# Editing a minibinder against a halobacterial NAD-binding protein

The target was an NAD-binding protein from Halobacteria.

Target sequence: MTRRTILRDTLARTAGPPTLLVVSDSHAGSMLASAFEPTADVRLVTDHRSAAGQLPDGVQVTVGDVTSLETLADAVDADAAVVALRRDRQAVLVTQLLRTHFDLETVVAVLNDPQRREAVADIATTVVCGSTLLATELRREIERSLPAFEPA

Starting minibinder: SIFKKLASMSDEEIEKFFALYGEPLKARHPEVFEIVEAMSDEELEEEAKEMASPKYKAVVKKLISVAKSSGSSKLKKYIYKFIFLFLAKNN

Backbone model:
Amino acid sequence: MTRRTILRDTLARTAGPPTLLVVSDSHAGSMLASAFEPTADVRLVTDHRSAAGQLPDGVQVTVGDVTSLETLADAVDADAAVVALRRDRQAVLVTQLLRTHFDLETVVAVLNDPQRREAVADIATTVVCGSTLLATELRREIERSLPAFEPA
Amino acid sequence: SIFKKLASMSDEEIEKFFALYGEPLKARHPEVFEIVEAMSDEELEEEAKEMASPKYKAVVKKLISVAKSSGSSKLKKYIYKFIFLFLAKNN
């Protein structure tokens, strides 16, 4: 086999599942990584090994400063990323790095302060407000349990 | 994509990019890097040009030019590996 033919055959075999980068410092990120592991090449980036929790062997983990370009290097050939950091300022910065430095087209950012949504609205492809989701679910549980709190 | 961003970079910026990210990219799919290392410059250039679809021909030509002018054999191989993996996935 020629080297070019070997290359083409190897590339056909390695063009595999999509690569998902998960940048997280919480259980939400490790839960998401575990959920996608069967169907994606999942790369988890975190600042604490303990934040990664219990992960399938197929999830590759990088531990380091999540705002560092070296720590985020797997973003170079990622197909999508999720940023789920507890500190909104870090989430905004990492989202900006993924979109502008790494030119990732699909970045889902989780924010907790809805006022910071505007900081990433033009940059992230999707913004999820964790505080809004939590408050909505808690309101629903209270209204179901205590009819006196339901609106007329 | 980063591939399109590379098209707008200067030659020096492209070299810095692959100096920083070449080793992480090498760690992904090391089998491709081994094949690229075994190929001659002529084989690499011809294959990259043949693989590139019309929408990527300009950026591939630019990356080949940076690879050819590079004084670093390692940097050249990082560039070609990146080209082949990107085109295989996105062409």

Nothing was measured in a lab: every structure was predicted, and each outcome reflects a model's assessment of the interface.

## Step 1: p.Ile2Tyr, p.Phe17Ile, p.Glu50Lys

Together, p.Ile2Tyr, p.Phe17Ile and p.Glu50Lys made the design far less likely to bind, by the model. Binder Ile2 had rested against target Val76 and Phe102, binder Phe17 against target Val76, and binder Glu50 had formed salt bridges with target Arg4 and Arg8. A lysine facing those arginines would plausibly be repelled, but the variant could not be placed reliably. The starting design remained the parent sequence.

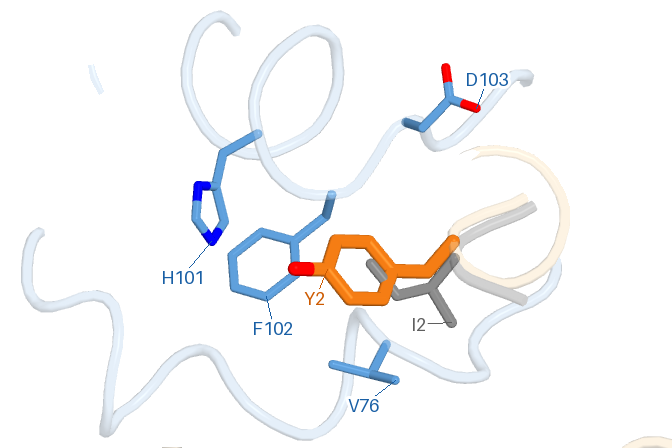
Binder p.Ile2Tyr near target Val76, His101, Phe102 and Asp103, with the old side chain gray, the new one orange and target residues blue. Here and below, any dashes link polar atoms that lie close in one sampled model; some don't hold up in repeat predictions, and the text doesn't count them.

## Step 2: p.Leu25Val, p.Glu31Ser, p.Phe84Trp

With p.Leu25Val, p.Glu31Ser and p.Phe84Trp, predicted binding became much less likely. In the parent sequence, Leu25 touched target Val76 and Asp77, Glu31 touched target Thr10, and Phe84 covered target Leu7 and Leu11. The shorter residues may have left gaps, or tryptophan may have crowded the leucines; no dependable complex emerged to settle it. The edits were dropped.

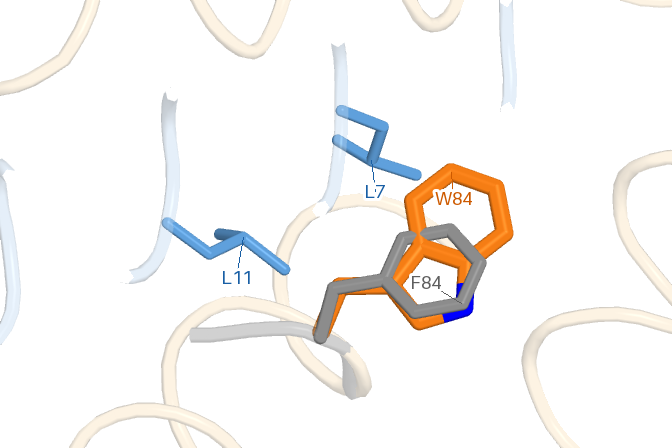
Binder p.Phe84Trp beside target Leu7 and Leu11.

## Step 3: p.Ile35Val, p.Ala88Gln

The pair p.Ile35Val and p.Ala88Gln made binding more likely in the model. Binder Val35, a carbon smaller than isoleucine, still fitted against target Ile6, Leu7 and Thr10, and binder Gln88 kept alanine's contact with target Leu11. Binder Leu85 now reached target Thr14, while binder Ala38 traded packing against target Arg3 for a backbone hydrogen bond. The helices may have settled together better, though neither edit was isolated. Both entered the parent sequence.

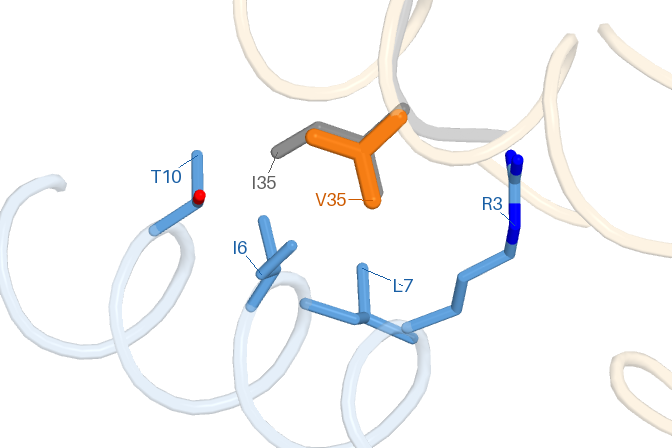
Binder p.Ile35Val among target Arg3, Ile6, Leu7 and Thr10.

## Step 4: p.Leu25Ala, p.Val36Ala, p.Gln88Glu

After p.Leu25Ala, p.Val36Ala and p.Gln88Glu, the model judged the design less likely to bind. Alanine at binder position 25 gave up target Val76 and Asp77, and at 36 it lost a marginal touch on target Leu7. Binder Glu88 still met target Leu11. Lost nonpolar packing was a reasonable explanation, and the parent sequence stayed unchanged.

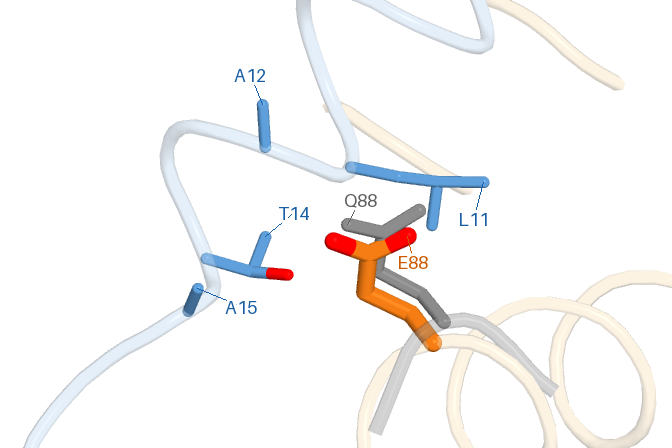
Binder p.Gln88Glu with target Leu11, Ala12, Thr14 and Ala15.

## Step 5: p.Phe17Ile, p.Leu25Ala, p.Glu46Asp

Combining p.Phe17Ile, p.Leu25Ala and p.Glu46Asp sharply lowered the predicted chance of binding. Binder positions 17 and 25 both let go of target Val76, and the shorter Asp46 only grazed target Arg4, where glutamate had made a salt bridge. The binder's N-terminal residues also lost contacts with target His101, Phe102 and Asp103. Shortening side chains seemingly loosened separate patches at once, and nothing was kept.

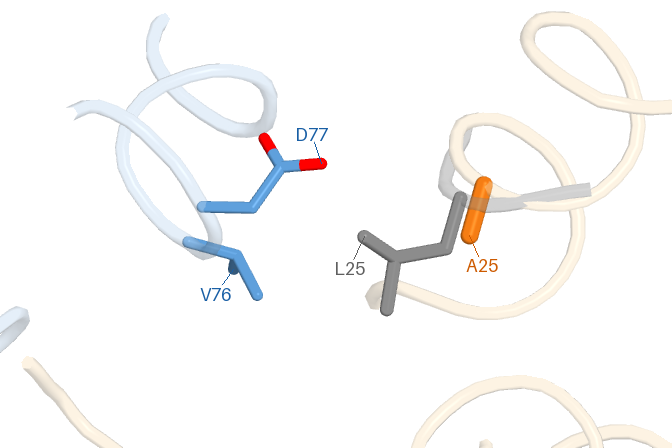
Binder p.Leu25Ala opposite target Val76 and Asp77.

## Step 6: p.Leu25Phe, p.Arg28Ala, p.Ala38Val, p.Gln88Gly

The variant carrying p.Leu25Phe, p.Arg28Ala, p.Ala38Val and p.Gln88Gly was far less likely to bind, by the model, and was discarded. Alanine could not replace binder Arg28's salt bridge to target Asp77. Phenylalanine added bulk where leucine had met target Val76, while valine and glycine, both poorer helix formers, replaced residues touching target Arg3 and Leu11. Without a trustworthy pose, these remained only possible causes.

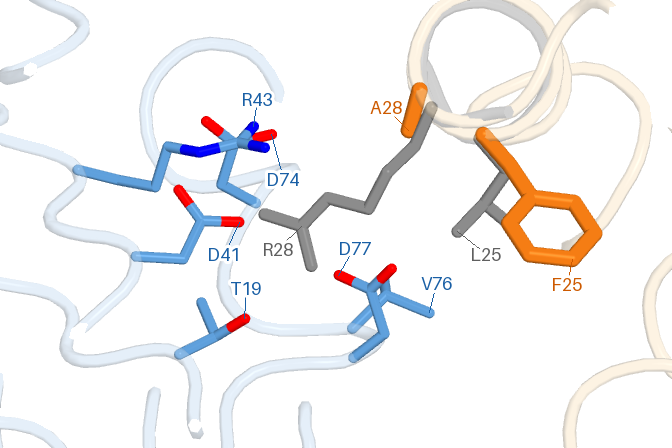
Binder p.Arg28Ala and p.Leu25Phe, laid onto the earlier pose, with target Thr19, Asp41, Arg43, Asp74, Val76 and Asp77.

## Step 7: p.His29Ser, p.Glu46Asp, p.Phe82Leu, p.Gln88Leu

Introducing p.His29Ser, p.Glu46Asp, p.Phe82Leu and p.Gln88Leu reduced the modelled likelihood of binding. Binder Leu88 reached target Ala15 as well as Leu11. However, binder Ser29 lost target Thr14, binder Asp46 lost the salt bridge to target Arg4, and binder Leu82 lost a faint contact with target Val76. Those losses apparently outweighed the extra packing, and the parent sequence stood.

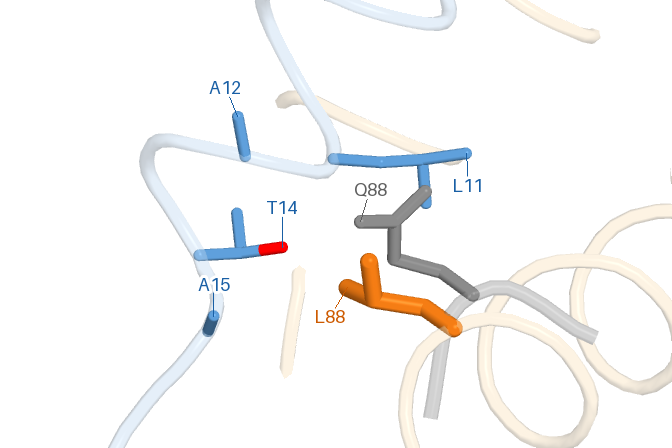
Binder p.Gln88Leu near target Leu11, Ala12, Thr14 and Ala15.

## Step 8: p.Glu43Lys, p.Glu47Gln

With p.Glu43Lys and p.Glu47Gln, the design was predicted to be less likely to bind. Binder Glu47 had formed salt bridges with target Arg4 and Arg8, whereas glutamine offered only a hydrogen bond to Arg4. Binder Lys43 lost glutamate's glancing contact with target Arg3 and Arg4. Both edits removed negative charge opposite an arginine-rich helix, probably weakening the attraction. Neither was retained.

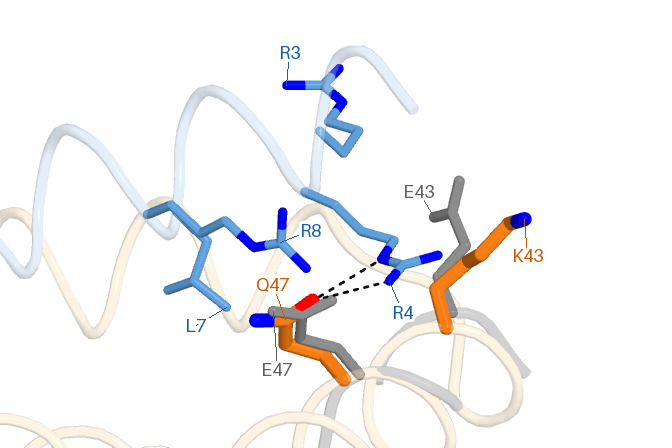
Binder p.Glu47Gln and p.Glu43Lys facing target Arg3, Arg4, Leu7 and Arg8.

## Step 9: p.Ile2Leu, p.Leu6Met, p.Tyr21His, p.Pro24Gln

The set p.Ile2Leu, p.Leu6Met, p.Tyr21His and p.Pro24Gln raised the predicted likelihood of binding. Binder His21 preserved tyrosine's hydrogen bond to target His101 and its packing on target Ala73 and Phe102, while exchanging target Val76 for Leu69. Binder Leu2 picked up that valine, and binder Phe17 gained target His101 and Phe102.

Binder Gln24 touched target Ala73 as proline had, and binder Met6 made no lasting contact. Better packing or removal of a proline from the helix could have helped, but their effects were not separated. All four edits went forward.

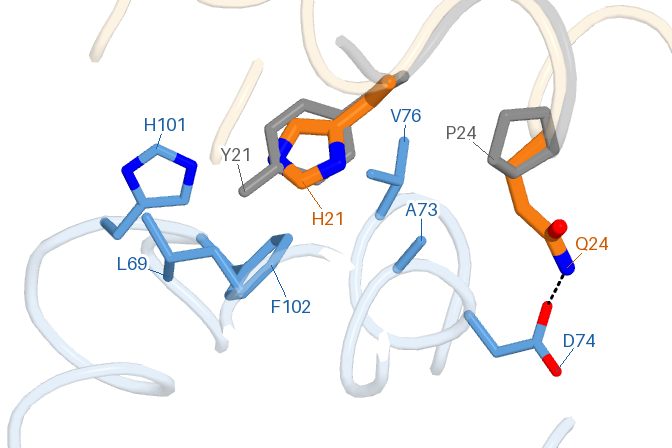
Binder p.Tyr21His and p.Pro24Gln with target Leu69, Ala73, Asp74, Val76, His101 and Phe102.

## Step 10: p.Leu2Tyr, p.Leu25Met, p.Glu46Met, p.Lys89His

Applying p.Leu2Tyr, p.Leu25Met, p.Glu46Met and p.Lys89His left the design much less likely to bind in the model. The binder shifted: its positions 2 and 25 abandoned target Val76 for target Glu37 and Thr39, respectively. Binder Met46 touched target Arg4 without a salt bridge, and binder His89 hydrogen-bonded to target Thr14 and Ala15, whereas lysine had paired with target Asp79. The new contacts seemingly did not compensate, and the edits were dropped.

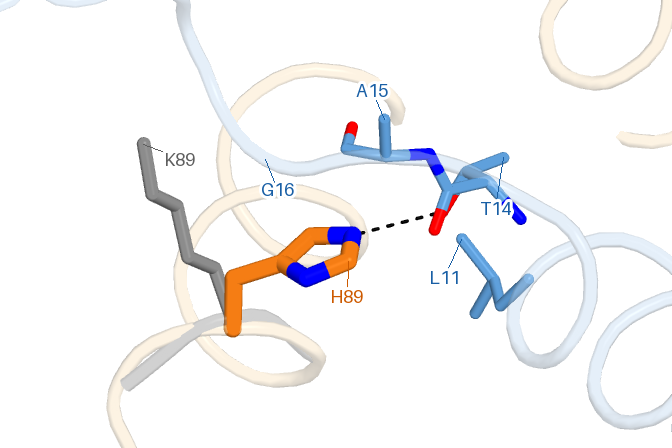
Binder p.Lys89His near target Leu11, Thr14, Ala15 and Gly16, with the old binder laid onto the new pose.

## Step 11: p.Leu25Ile, p.His29Gln, p.Val32Leu, p.Ala38Tyr

For p.Leu25Ile, p.His29Gln, p.Val32Leu and p.Ala38Tyr, the computed chance of binding fell steeply. Binder Ile25 retained target Val76, and binder Leu32 covered target Thr10 alongside Leu11. But binder Gln29 only brushed target Thr14, binder Tyr38 lost the backbone hydrogen bond to target Arg3, and binder Leu85 left target Leu11 and Thr14. Added bulk may have disturbed the fit between helices. The parent sequence was kept.

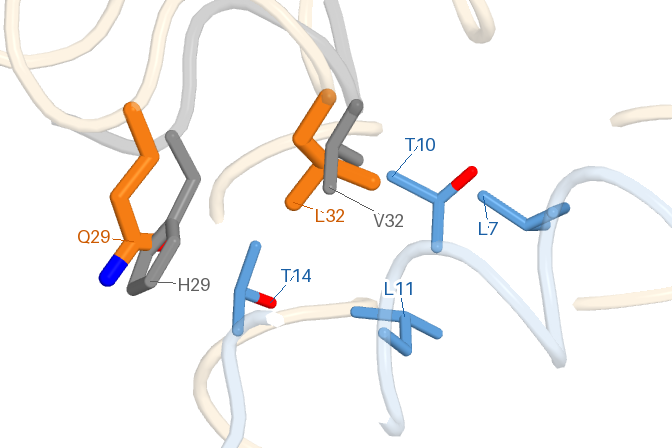
Binder p.Val32Leu and p.His29Gln along target Leu7, Thr10, Leu11 and Thr14.

## Step 12: p.Lys16Ser, p.Asn90His

The edits p.Lys16Ser and p.Asn90His left the design about as likely to bind as before, by the model. Neither position engaged the target consistently, before or after, which fitted the neutral result. Binder Val35 regained contact with target Thr10, but the variant did not replace the parent sequence.

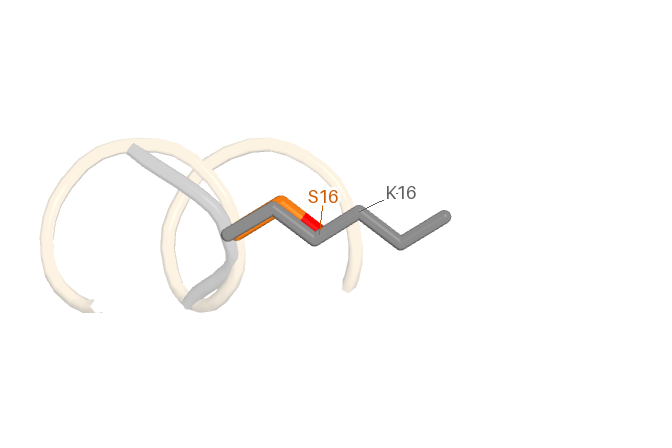
Binder p.Lys16Ser, with no target residue close enough to draw.

## Step 13: p.Lys5Phe, p.Leu20Phe, p.Arg28Leu, p.Glu46Gln

Under p.Lys5Phe, p.Leu20Phe, p.Arg28Leu and p.Glu46Gln, binding was predicted to be far less likely. Binder Lys5 had hydrogen-bonded to the backbone of target Thr100, and binder Leu20 had leaned on target Leu69 and Glu70. Salt bridges had joined binder Arg28 to target Asp41 and Asp77, and binder Glu46 to target Arg4. Removing those charges probably hurt, although the variant's placement was too uncertain to interpret. It was set aside.

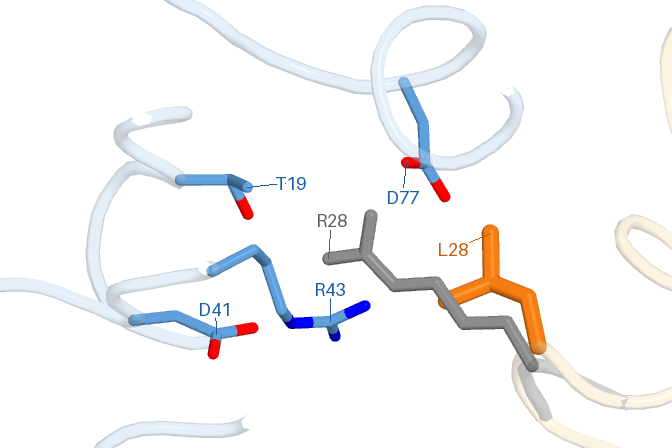
Binder p.Arg28Leu, laid onto the earlier pose, with target Thr19, Asp41, Arg43 and Asp77.

## Step 14: p.Val35His, p.Glu46Asp, p.Gln88Ser

A design with p.Val35His, p.Glu46Asp and p.Gln88Ser came out less likely to bind in the prediction. Binder His35 gained a hydrogen bond to target Thr10 but lost target Leu7, and binder Ser88 added one to the backbone of target Leu11. Binder Asp46 again fell short of a salt bridge with target Arg4. The new hydrogen bonds apparently did not repay the lost packing and charge pairing, and none of the edits went forward.

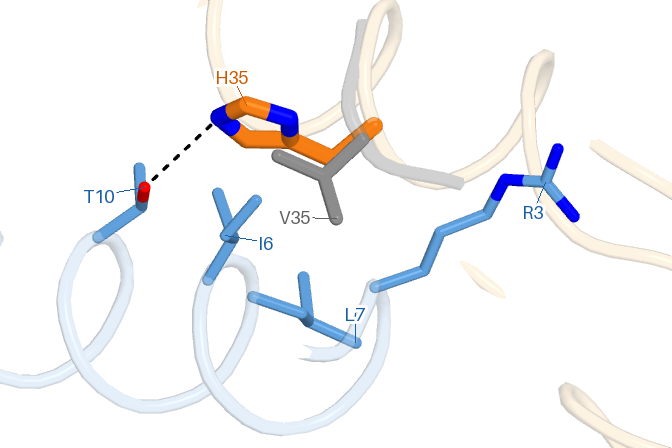
Binder p.Val35His beside target Arg3, Ile6, Leu7 and Thr10.

## Step 15: p.Arg28Met, p.Glu46Asp

Pairing p.Arg28Met with p.Glu46Asp made modelled binding far less likely. Binder Met28 lay against target Asp74 and Asp77, but lacked arginine's salt bridges and its hydrogen bond to target Thr19. Binder Asp46 scarcely reached target Arg4, and binder Leu25 lost target Val76. Because p.Glu46Asp had also appeared in milder setbacks, losing the arginine plausibly contributed, though it was never tested alone. Both edits were rejected.

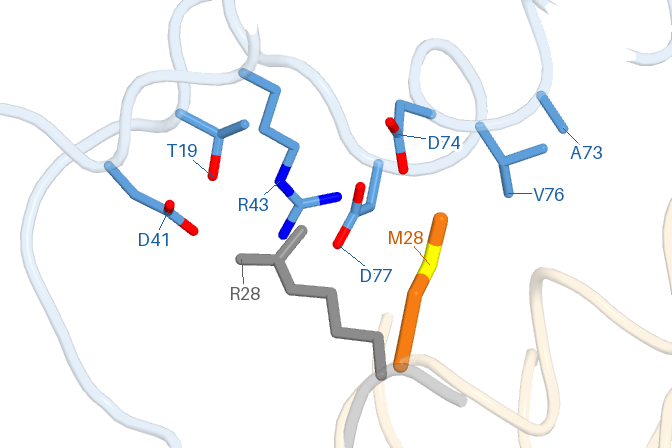
Binder p.Arg28Met among target residues including Thr19, Asp41, Arg43, Asp74 and Asp77.

## Step 16: p.Lys16Ser, p.Phe33Trp, p.Lys81Leu

With p.Lys16Ser, p.Phe33Trp and p.Lys81Leu, the design became more likely to bind, by the model. None of these positions had a persistent target contact before or after, so direct contacts did not explain the gain. Elsewhere, binder Leu25 touched target Asp77, binder His29 left target Thr14 to hydrogen-bond with that aspartate, and binder Glu31 formed a salt bridge with target Arg13. An adjustment within the binder's fold was one possibility. All three edits joined the parent sequence.

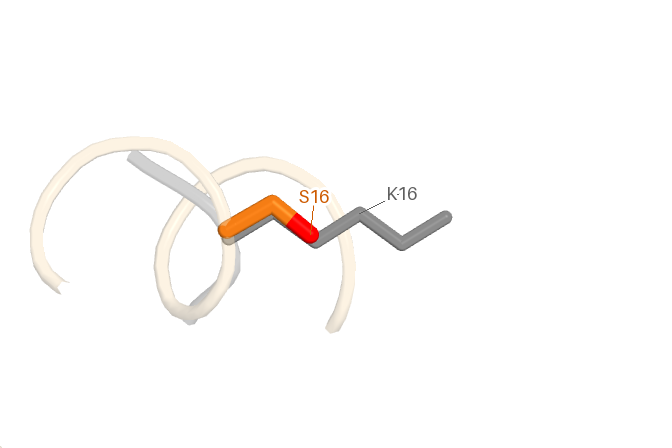
Binder p.Lys16Ser, too distant from the target for any of its residues to appear.

## Step 17: p.Gln24Leu, p.Glu50Asp

After p.Gln24Leu and p.Glu50Asp, the model rated binding much less likely. Binder Leu24 still touched target Ala73 and Asp74 but could not make glutamine's hydrogen bond to that aspartate. The shorter binder Asp50 held target Arg4 and lost Arg8, and the salt bridge from binder Glu31 to target Arg13 disappeared. Polarity and reach may both have mattered. The parent sequence was retained.

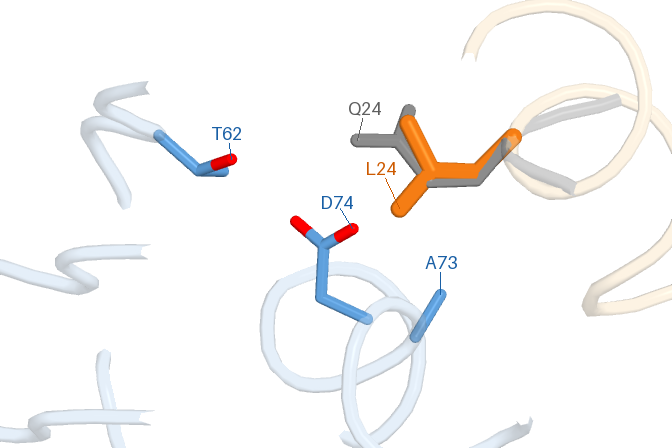
Binder p.Gln24Leu near target Thr62, Ala73 and Asp74.

## The resulting design

The best design came from step 16. By the model, it was far more likely to bind than the start, and its interface was predicted with confidence. It carried p.Ile2Leu, p.Leu6Met, p.Lys16Ser, p.Tyr21His, p.Pro24Gln, p.Phe33Trp, p.Ile35Val, p.Lys81Leu and p.Ala88Gln.

Final sequence: SLFKKMASMSDEEIESFFALHGEQLKARHPEVWEVVEAMSDEELEEEAKEMASPKYKAVVKKLISVAKSSGSSKLKKYIYLFIFLFLQKNN

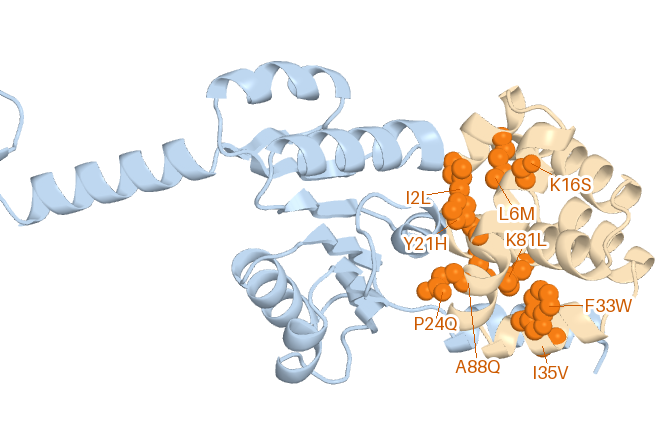
The whole final complex, with the target pale blue, the binder pale orange and side chains that differ from the start as orange spheres.

## What this target wanted from a binder

The predictions favored nonpolar cover over two target patches. Binder Leu2, Phe17, Leu20, His21 and Leu25 covered the area around target Leu69, Ala73, Val76 and Phe102, with the histidine also hydrogen-bonding to target His101. Binder Val32, Val35, Met39, Met51, Phe84 and Gln88 packed along target Ile6, Leu7 and Leu11.

Around those patches, they favored long, complementary polar side chains: binder glutamates at 43, 46, 47 and 50 facing target Arg3, Arg4 and Arg8, and binder Gln24, Arg28, His29 and Lys89 facing target Asp74, Asp77 and Asp79.

They disfavored designs that shortened, neutralized or reversed those glutamates, replaced binder Arg28 or Leu25, or put larger residues at binder positions 2, 32, 35 and 38. Since every step combined edits, these preferences remained inferences from groups of changes.